How can one small protein grip both a loop rich in exposed backbone and a sheet that mixes greasy side chains with charged ones? This site on a bacterial NTF2 fold domain-containing protein poses that problem for a 70-residue minibinder. Every structure and binding outcome here is computed, and none has been measured.

Target sequence: MRLSLFAPASILLAASLVAAQQPRPHNYVPPNGYVPDAETAVQIAVAVWSPIYGREKIEQEKPYRAVLKGDVWTVVGSLPSAYQLGGVAEIEISKKDGRVLRVTHGK

Starting binder: GVYWDPDKKILNIDGKEYTFKDIAKMAGVDPKDVKELQIHYDDDGDFYAIVIDKNDNEEIVPIYKSKKSQ

The predicted pose of the binder on its target:
């Protein structure tokens, strides 16, 4: 009867969620965010896209273009020529923390 | 359906027509200053334009949002 306190799973789960959301004690926060410029955003984009869609396919979609709107980088590949319609790789990345918010390609 | 006329630069998505001038204005670019325009679509059925002006300024602007993404 001394071991009748069996609510450890619920308490442990809640503690785990809170702990997972807390920042580490030592963490450098750059003044311009972890993704400060378009070149960095493109490097992240290619690194994320390549294992998903294949390195050769992503290389065929050069040049990559990064546009910043608010605190979000949108990076896209290109179609072979101007005035075309098609699917290309796309990613949305938080400028501040580098979090990948969306990845898609189109068919 | 989706229809793109690359010569007239007219996009039709489910009966909605988007002309070259419409898309340039959505991107905040004078149509005469457009150097390049591409239409991209994604897996959610959303359409985006990439508009590049004569100074190589780039804009990515949503054109059409499917019901799935709204």
């Amino acid at each position: 009867m001394r071991l009748s306190l069996f609510a450890p799973a619920s308490i442990l789960l809640a503690a785990s969620l809170v702990a997972a959301q807390q920042p580490r004690p030592h963490n450098y926060v750059p003044p311009n965010g972890y993704v400060p410029d378009a070149e960095t955003a493109v490097q992240i984009a290619v690194a994320v896209w390549s294992p998903i869609y294949g390195r050769e396919k992503i290389e065929q979609e050069k040049p990559y273009r990064a546009v910043l709107k608010g605190d979000v980088w949108t990076v896209v590949g290109s179609l072979p020529s101007a005035y075309q319609l098609g699917g290309v790789a796309e990613i949305e990345i938080s400028k501040k923390d580098g979090r990948v918010l969306r990845v898609t390609h189109g068919k | 359906g989706v229809y793109w006329d690359p010569d007239k630069k007219i996009l039709n998505i489910d009966g909605k027509e988007y002309t070259f001038k419409d898309i340039a204005k959505m991107a905040g670019v004078d149509p005469k200053d457009v150097k390049e325009l591409q239409i991209h679509y994604d897996d959610d059925g959303d359409f985006y334009a990439i508009v590049i002006d004569k100074n190589d300024n780039e804009e990515i602007v949503p054109i059409y949002k499917s019901k799935k993404s709204q």

Each variant is compared with the working design, the best so far. Residues belong to the binder unless assigned to the target.

## Variant 1

What follows from Leu11 to Val and Glu59 to Lys? Leu11 grazes target Leu85, and Glu59 forms a salt bridge with target Lys69.

Prediction: The variant comes out behind, with no reliable binding pose. Lysine facing lysine may repel, but neither substitution is tested alone.

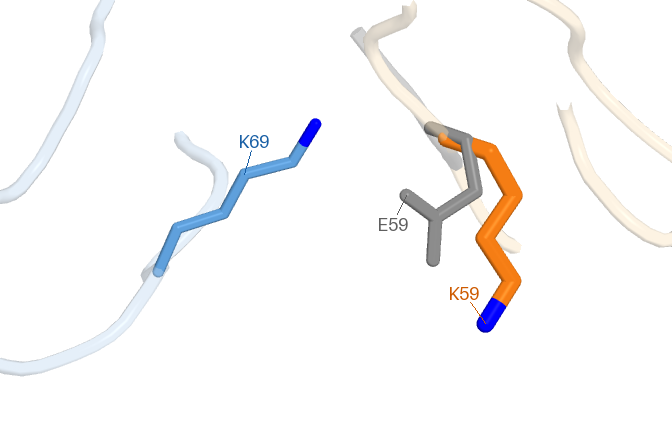
Glu59 to Lys beside target Lys69, overlaid on the earlier pose, with the old side chain gray, the new orange and the target blue. The close-ups each come from a single predicted structure, whose polar contacts are dashed; some don't hold up in repeat predictions, and the text doesn't count them.

## Variant 2

What about Asp46 to Pro with Glu59 to Met? Asp46 has no lasting target contact, while Glu59 pairs with target Lys69.

Prediction: Computed affinity is lower, and placement is uncertain. Proline may disturb its strand, and methionine cannot form the salt bridge.

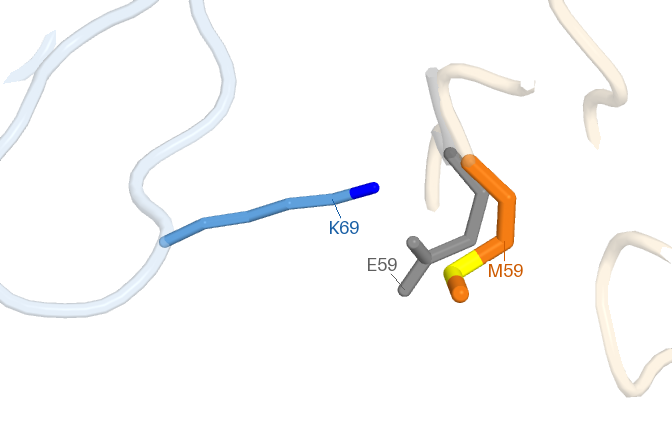
Glu59 to Met near target Lys69, on the earlier pose.

## Variant 3

How do Trp4 to Tyr, Leu37 to Met and Asp43 to Ser fare? Trp4 and Leu37 hold target Tyr83, and Asp43 hydrogen-bonds to target Thr104 and Gly106.

Prediction: The variant underperforms in silico and finds no clear pose, perhaps because separate anchors change together.

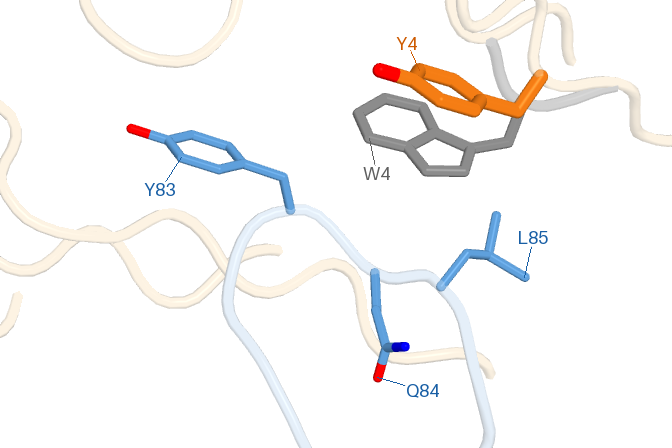
Trp4 to Tyr by target Tyr83 and Leu85, on the earlier pose.

## Variant 4

What comes of Glu36 to Thr, Gln38 to Met and Tyr41 to Val? Glu36 pairs with target Arg65, Gln38 hydrogen-bonds to target Leu79, and Tyr41 covers target Leu85, Gly86, Gly87 and Gly106.

Prediction: A weaker binder is expected, with no dependable pose. Removing the polar groups at 36 and 38 may contribute.

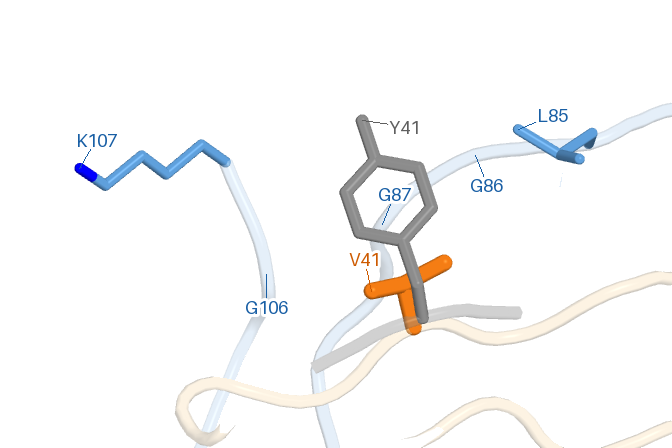
Tyr41 to Val near target Gly86 and Gly106, on the earlier pose.

## Variant 5

And Ile39 to Leu, Tyr41 to Val and Glu58 to Met? Ile39 and Tyr41 pair backbone to backbone with the target loop, while Glu58 bridges to target Arg65.

Prediction: Modelled affinity is far higher, and this becomes the working design. The backbone bonds persist, and Met58 lies across target Arg65, Ala66, Val67 and Val76. Broader nonpolar packing plausibly helps, though the credit cannot be divided.

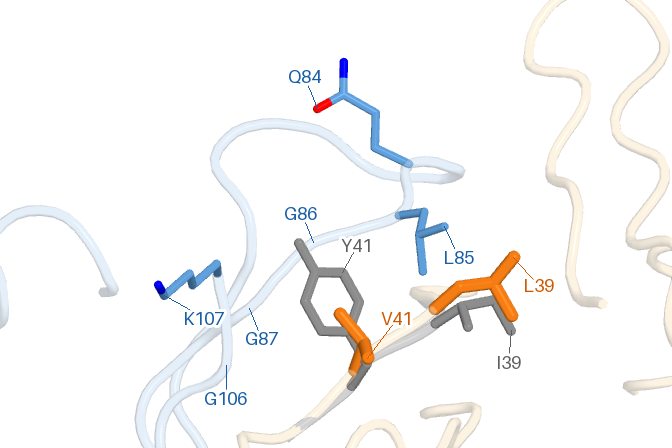
Tyr41 to Val and Ile39 to Leu along target Gln84, Leu85 and Gly86.

## Variant 6

Lys35 has no steady target partner. What does Lys35 to Tyr do?

Prediction: It comes out far behind. Tyr35 only brushes target Arg65, which gains a salt bridge to Asp56, while Gln38 loses its hydrogen bond to target Leu79. The ring may unsettle neighboring contacts.

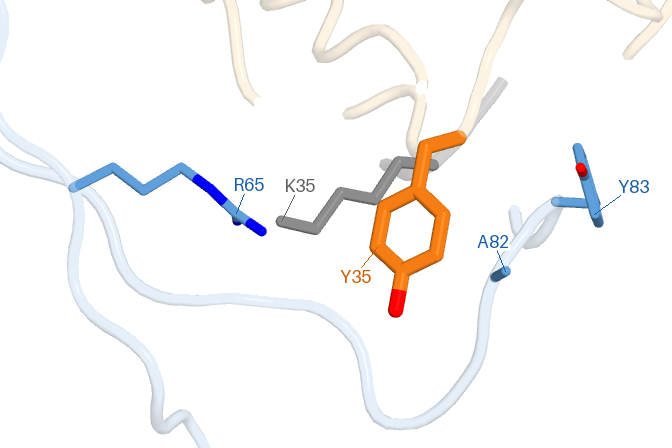
Lys35 to Tyr near target Arg65 and Tyr83, with the old binder on the new pose.

## Variant 7

What about Lys35 to Arg with Asp42 to Thr? Lys35 is unpartnered, whereas Asp42 pairs with target Arg102 and touches target Thr104.

Prediction: A much weaker binder is expected, and no pose is convincing. Losing the charge at 42 is one possible cause.

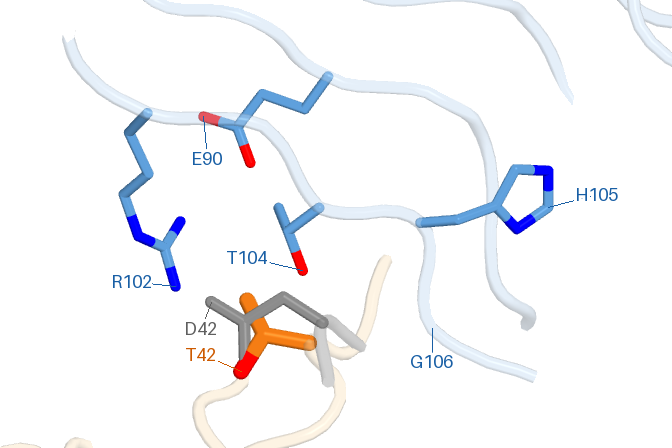
Asp42 to Thr by target Arg102 and Thr104, on the earlier pose.

## Variant 8

Trp4 rests against target Tyr83 and Leu85. How does Trp4 to Leu fare?

Prediction: Computed affinity is far lower. Leu4 touches target Gln84 and Leu85, but probably covers the loop less well than the broad indole ring.

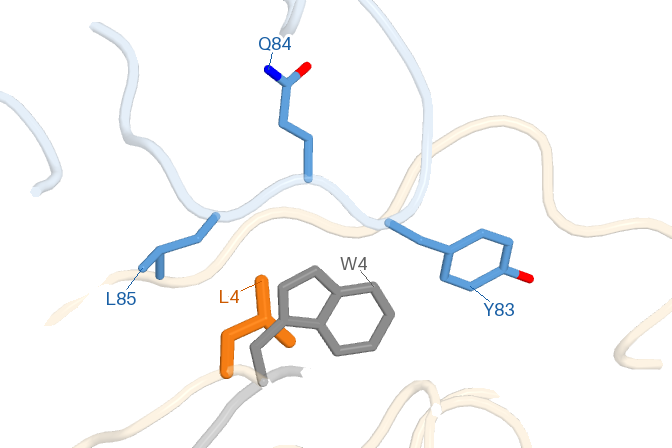
Trp4 to Leu beside target Tyr83, Gln84 and Leu85.

## Variant 9

What follows from Asp44 to His and Glu59 to Gln? These acids pair with target Arg102 and Lys69, respectively.

Prediction: The variant underperforms badly in silico. His44 merely skims target Arg102 and Thr104, Gln59 has no stable partner, and Asp43 loses its bond to target Gly106. Poorer charge matching is a likely reason.

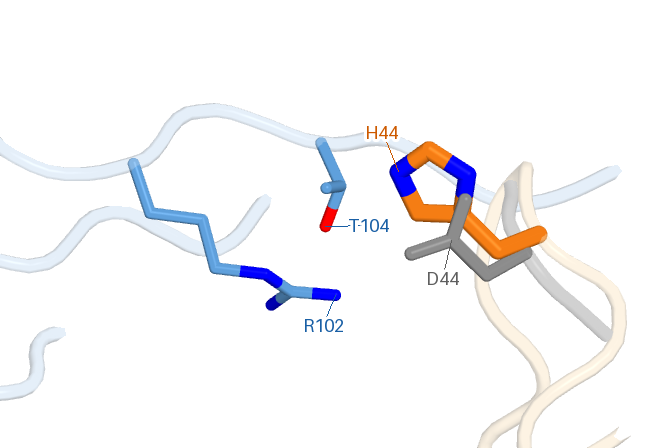
Asp44 to His near target Arg102 and Thr104.

## Variant 10

How about Glu36 to Phe and Leu39 to Lys? Glu36 pairs with target Arg65, and Leu39 sits against target Leu85.

Prediction: The variant falls far behind, its placement unresolved. Removing a salt bridge and putting charge beside a leucine could both hurt.

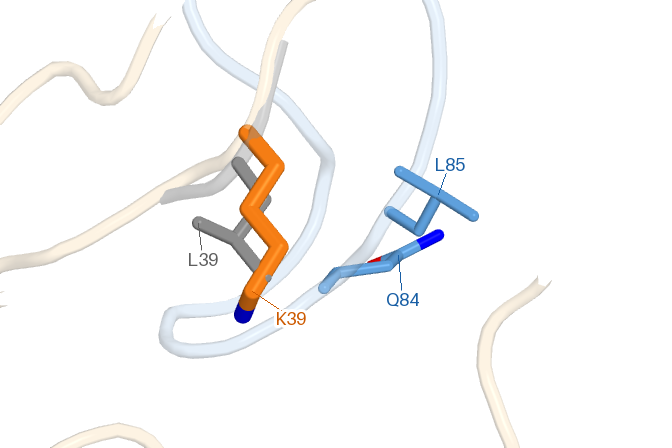
Leu39 to Lys by target Gln84 and Leu85.

## Variant 11

Asp42 pairs with target Arg102, close to target Glu90. What does Asp42 to Glu do?

Prediction: Modelled affinity is much lower, with no trustworthy pose. The charge is unchanged, so length seems to matter: the extra methylene may misalign the salt bridge or approach the target's acid.

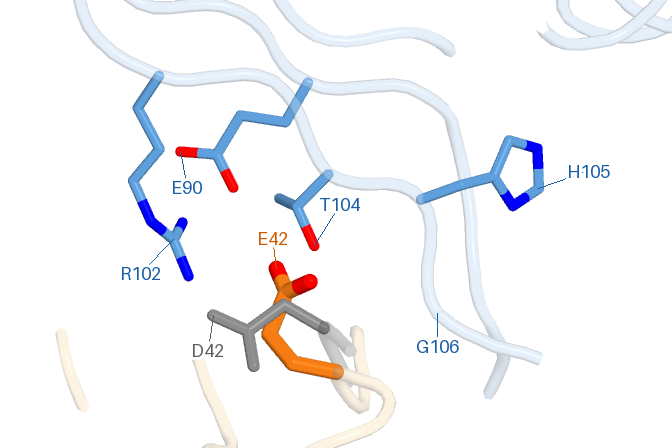
Asp42 to Glu near target Glu90 and Arg102, on the earlier pose.

## Variant 12

What comes of Lys35 to Trp with Asp42 to His? Of these, only Asp42 steadily engages the target, at Arg102 and Thr104.

Prediction: A far weaker binder is expected. The pose shifts, Trp35 makes only glancing contact, and His42 touches target Arg102 without a salt bridge. New hydrogen bonds elsewhere apparently do not compensate.

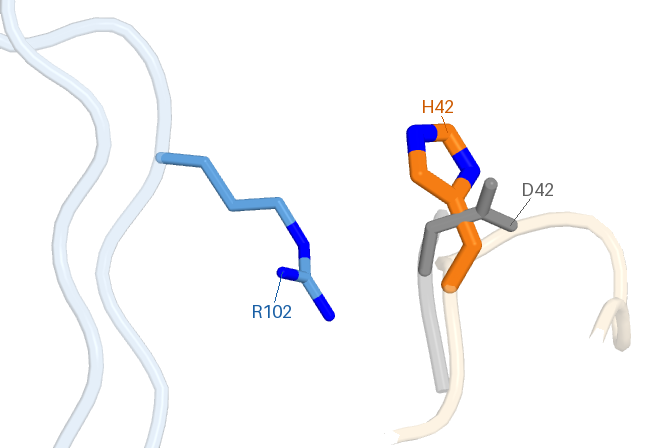
Asp42 to His by target Arg102, with the old binder on the new pose.

## Variant 13

And Trp4 to Tyr, Asp42 to Glu and Met58 to Arg? The old residues meet the target's loop, its Arg102 and its patch around Val67, respectively.

Prediction: The variant lands far behind, without a clear pose. Glu42 alone could account for this, and Arg58 may also repel target Arg65.

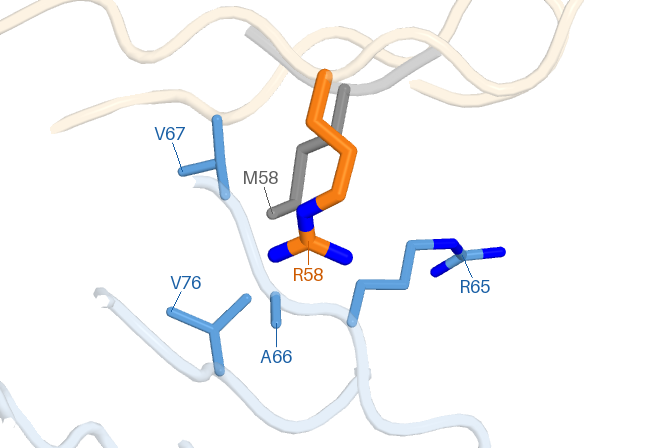
Met58 to Arg by target Arg65, Val67 and Val76, on the earlier pose.

## Variant 14

Gln38 touches target Ser78 and hydrogen-bonds to the backbone of target Leu79. How does Gln38 to Met fare?

Prediction: Computed affinity is far lower, and the binder cannot be placed reliably. Methionine is similar in size, which points to the missing amide.

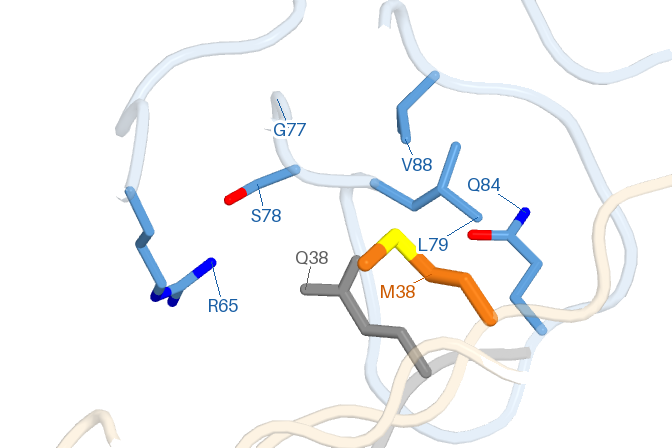
Gln38 to Met beside target Ser78 and Leu79.

## Variant 15

What about Trp4 to Val with Gln38 to Ile? Both old residues hold the target loop, around its Leu85 and Leu79, respectively.

Prediction: The variant strongly underperforms in silico, with no settled pose. Short, branched side chains probably replace neither ring nor amide.

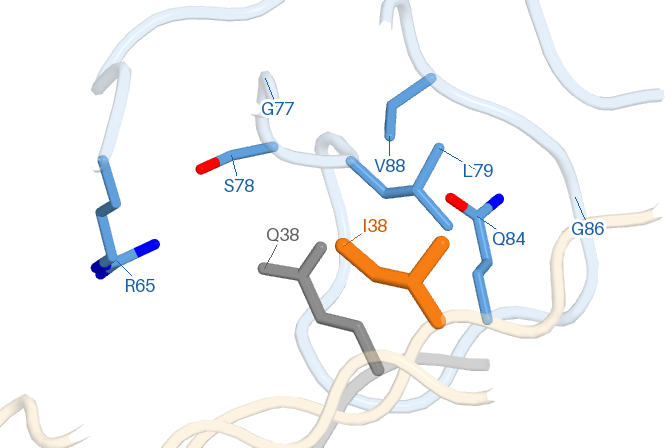
Gln38 to Ile near target Ser78, Leu79 and Val88.

## Variant 16

What follows from Phe47 to Tyr and Asp56 to Gly? Phe47 leans on target Leu85, and Asp56 has no regular partner.

Prediction: The variant comes out ahead and becomes the working design. Tyr47 keeps the same contact, and Lys9 gains a hydrogen bond to the backbone of target Tyr83. Glu59 loses its salt bridge, and Val41 its packing against target Gly86. These contacts do not clearly explain the gain.

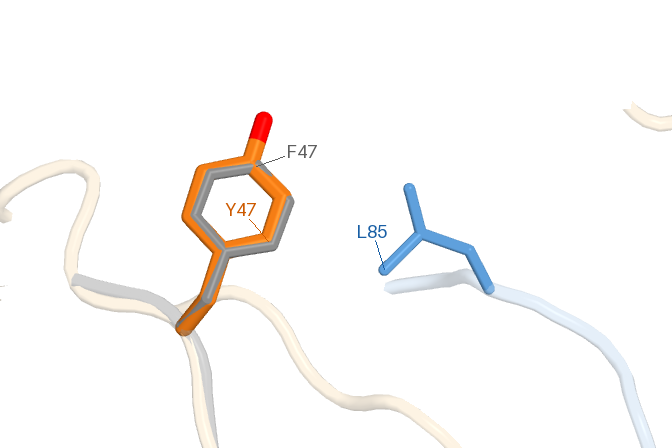
Phe47 to Tyr against target Leu85.

## Variant 17

How do Trp4 to Ile, Leu39 to Ile and His40 to Arg fare? Trp4 and Leu39 both contact target Gln84 and Leu85, while His40 meets target Leu79 and Val88.

Prediction: Much weaker binding is expected, and the pose is uncertain. Losing the indole and bringing charge to a nonpolar patch may both contribute.

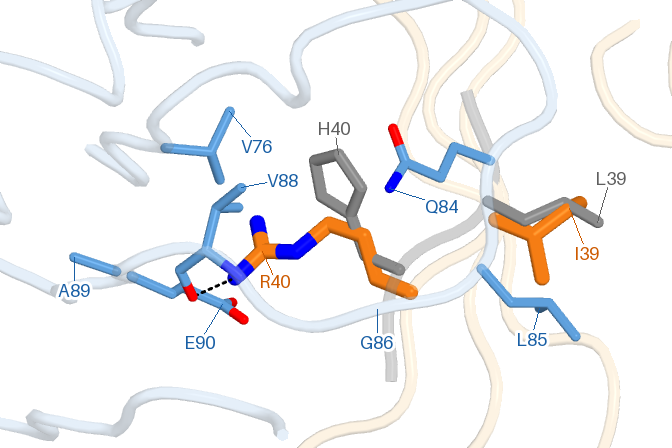
His40 to Arg and Leu39 to Ile near target Val76, Leu85 and Val88.

## Variant 18

Tyr48 makes no lasting target contact. What does Tyr48 to Lys do?

Prediction: Modelled affinity is higher, and the substitution is kept. Lys48 forms a salt bridge with target Glu90, which seems to outweigh its nearness to target Arg102. Val41 again packs against target Gly86.

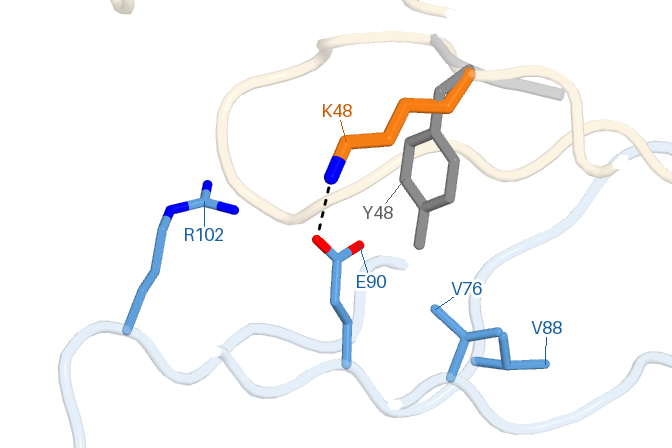
Tyr48 to Lys near target Glu90 and Arg102.

## What this target wants

Variant 18 is the best design overall, far ahead of the start in the prediction and with a confidently modelled interface. It carries Ile39 to Leu, Tyr41 to Val, Phe47 to Tyr, Tyr48 to Lys, Asp56 to Gly and Glu58 to Met.

Final binder: GVYWDPDKKILNIDGKEYTFKDIAKMAGVDPKDVKELQLHVDDDGDYKAIVIDKNGNMEIVPIYKSKKSQ

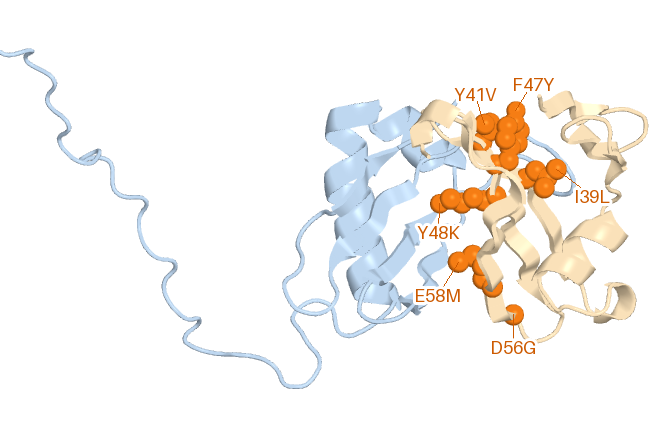
The final complex, with the target pale blue, the binder pale orange and side chains that differ from the start as orange spheres.

The predictions favor a strand whose backbone, at Leu37, Leu39 and Val41, pairs with target Tyr83, Gln84 and Gly86. Around it they prefer tryptophan's broad ring at 4 and glutamine's amide at 38. Nonpolar side chains at 39, 41 and 58 suit target Leu85 and the patch around target Val67, although their benefit appears only as a group.

On the charged side, the predictions favor short acids at 42 and 44 facing target Arg102, Asp43 bonding to target Thr104, and lysine at 48 facing target Glu90. The salt bridge from Glu59 appears dispensable. They disfavor an aromatic at 35, a smaller residue at 4, a nonpolar one at 38 and even a slightly longer acid at 42. Positive charge at 39, 40 or 58 also looks worth avoiding, though that evidence comes only from combined substitutions.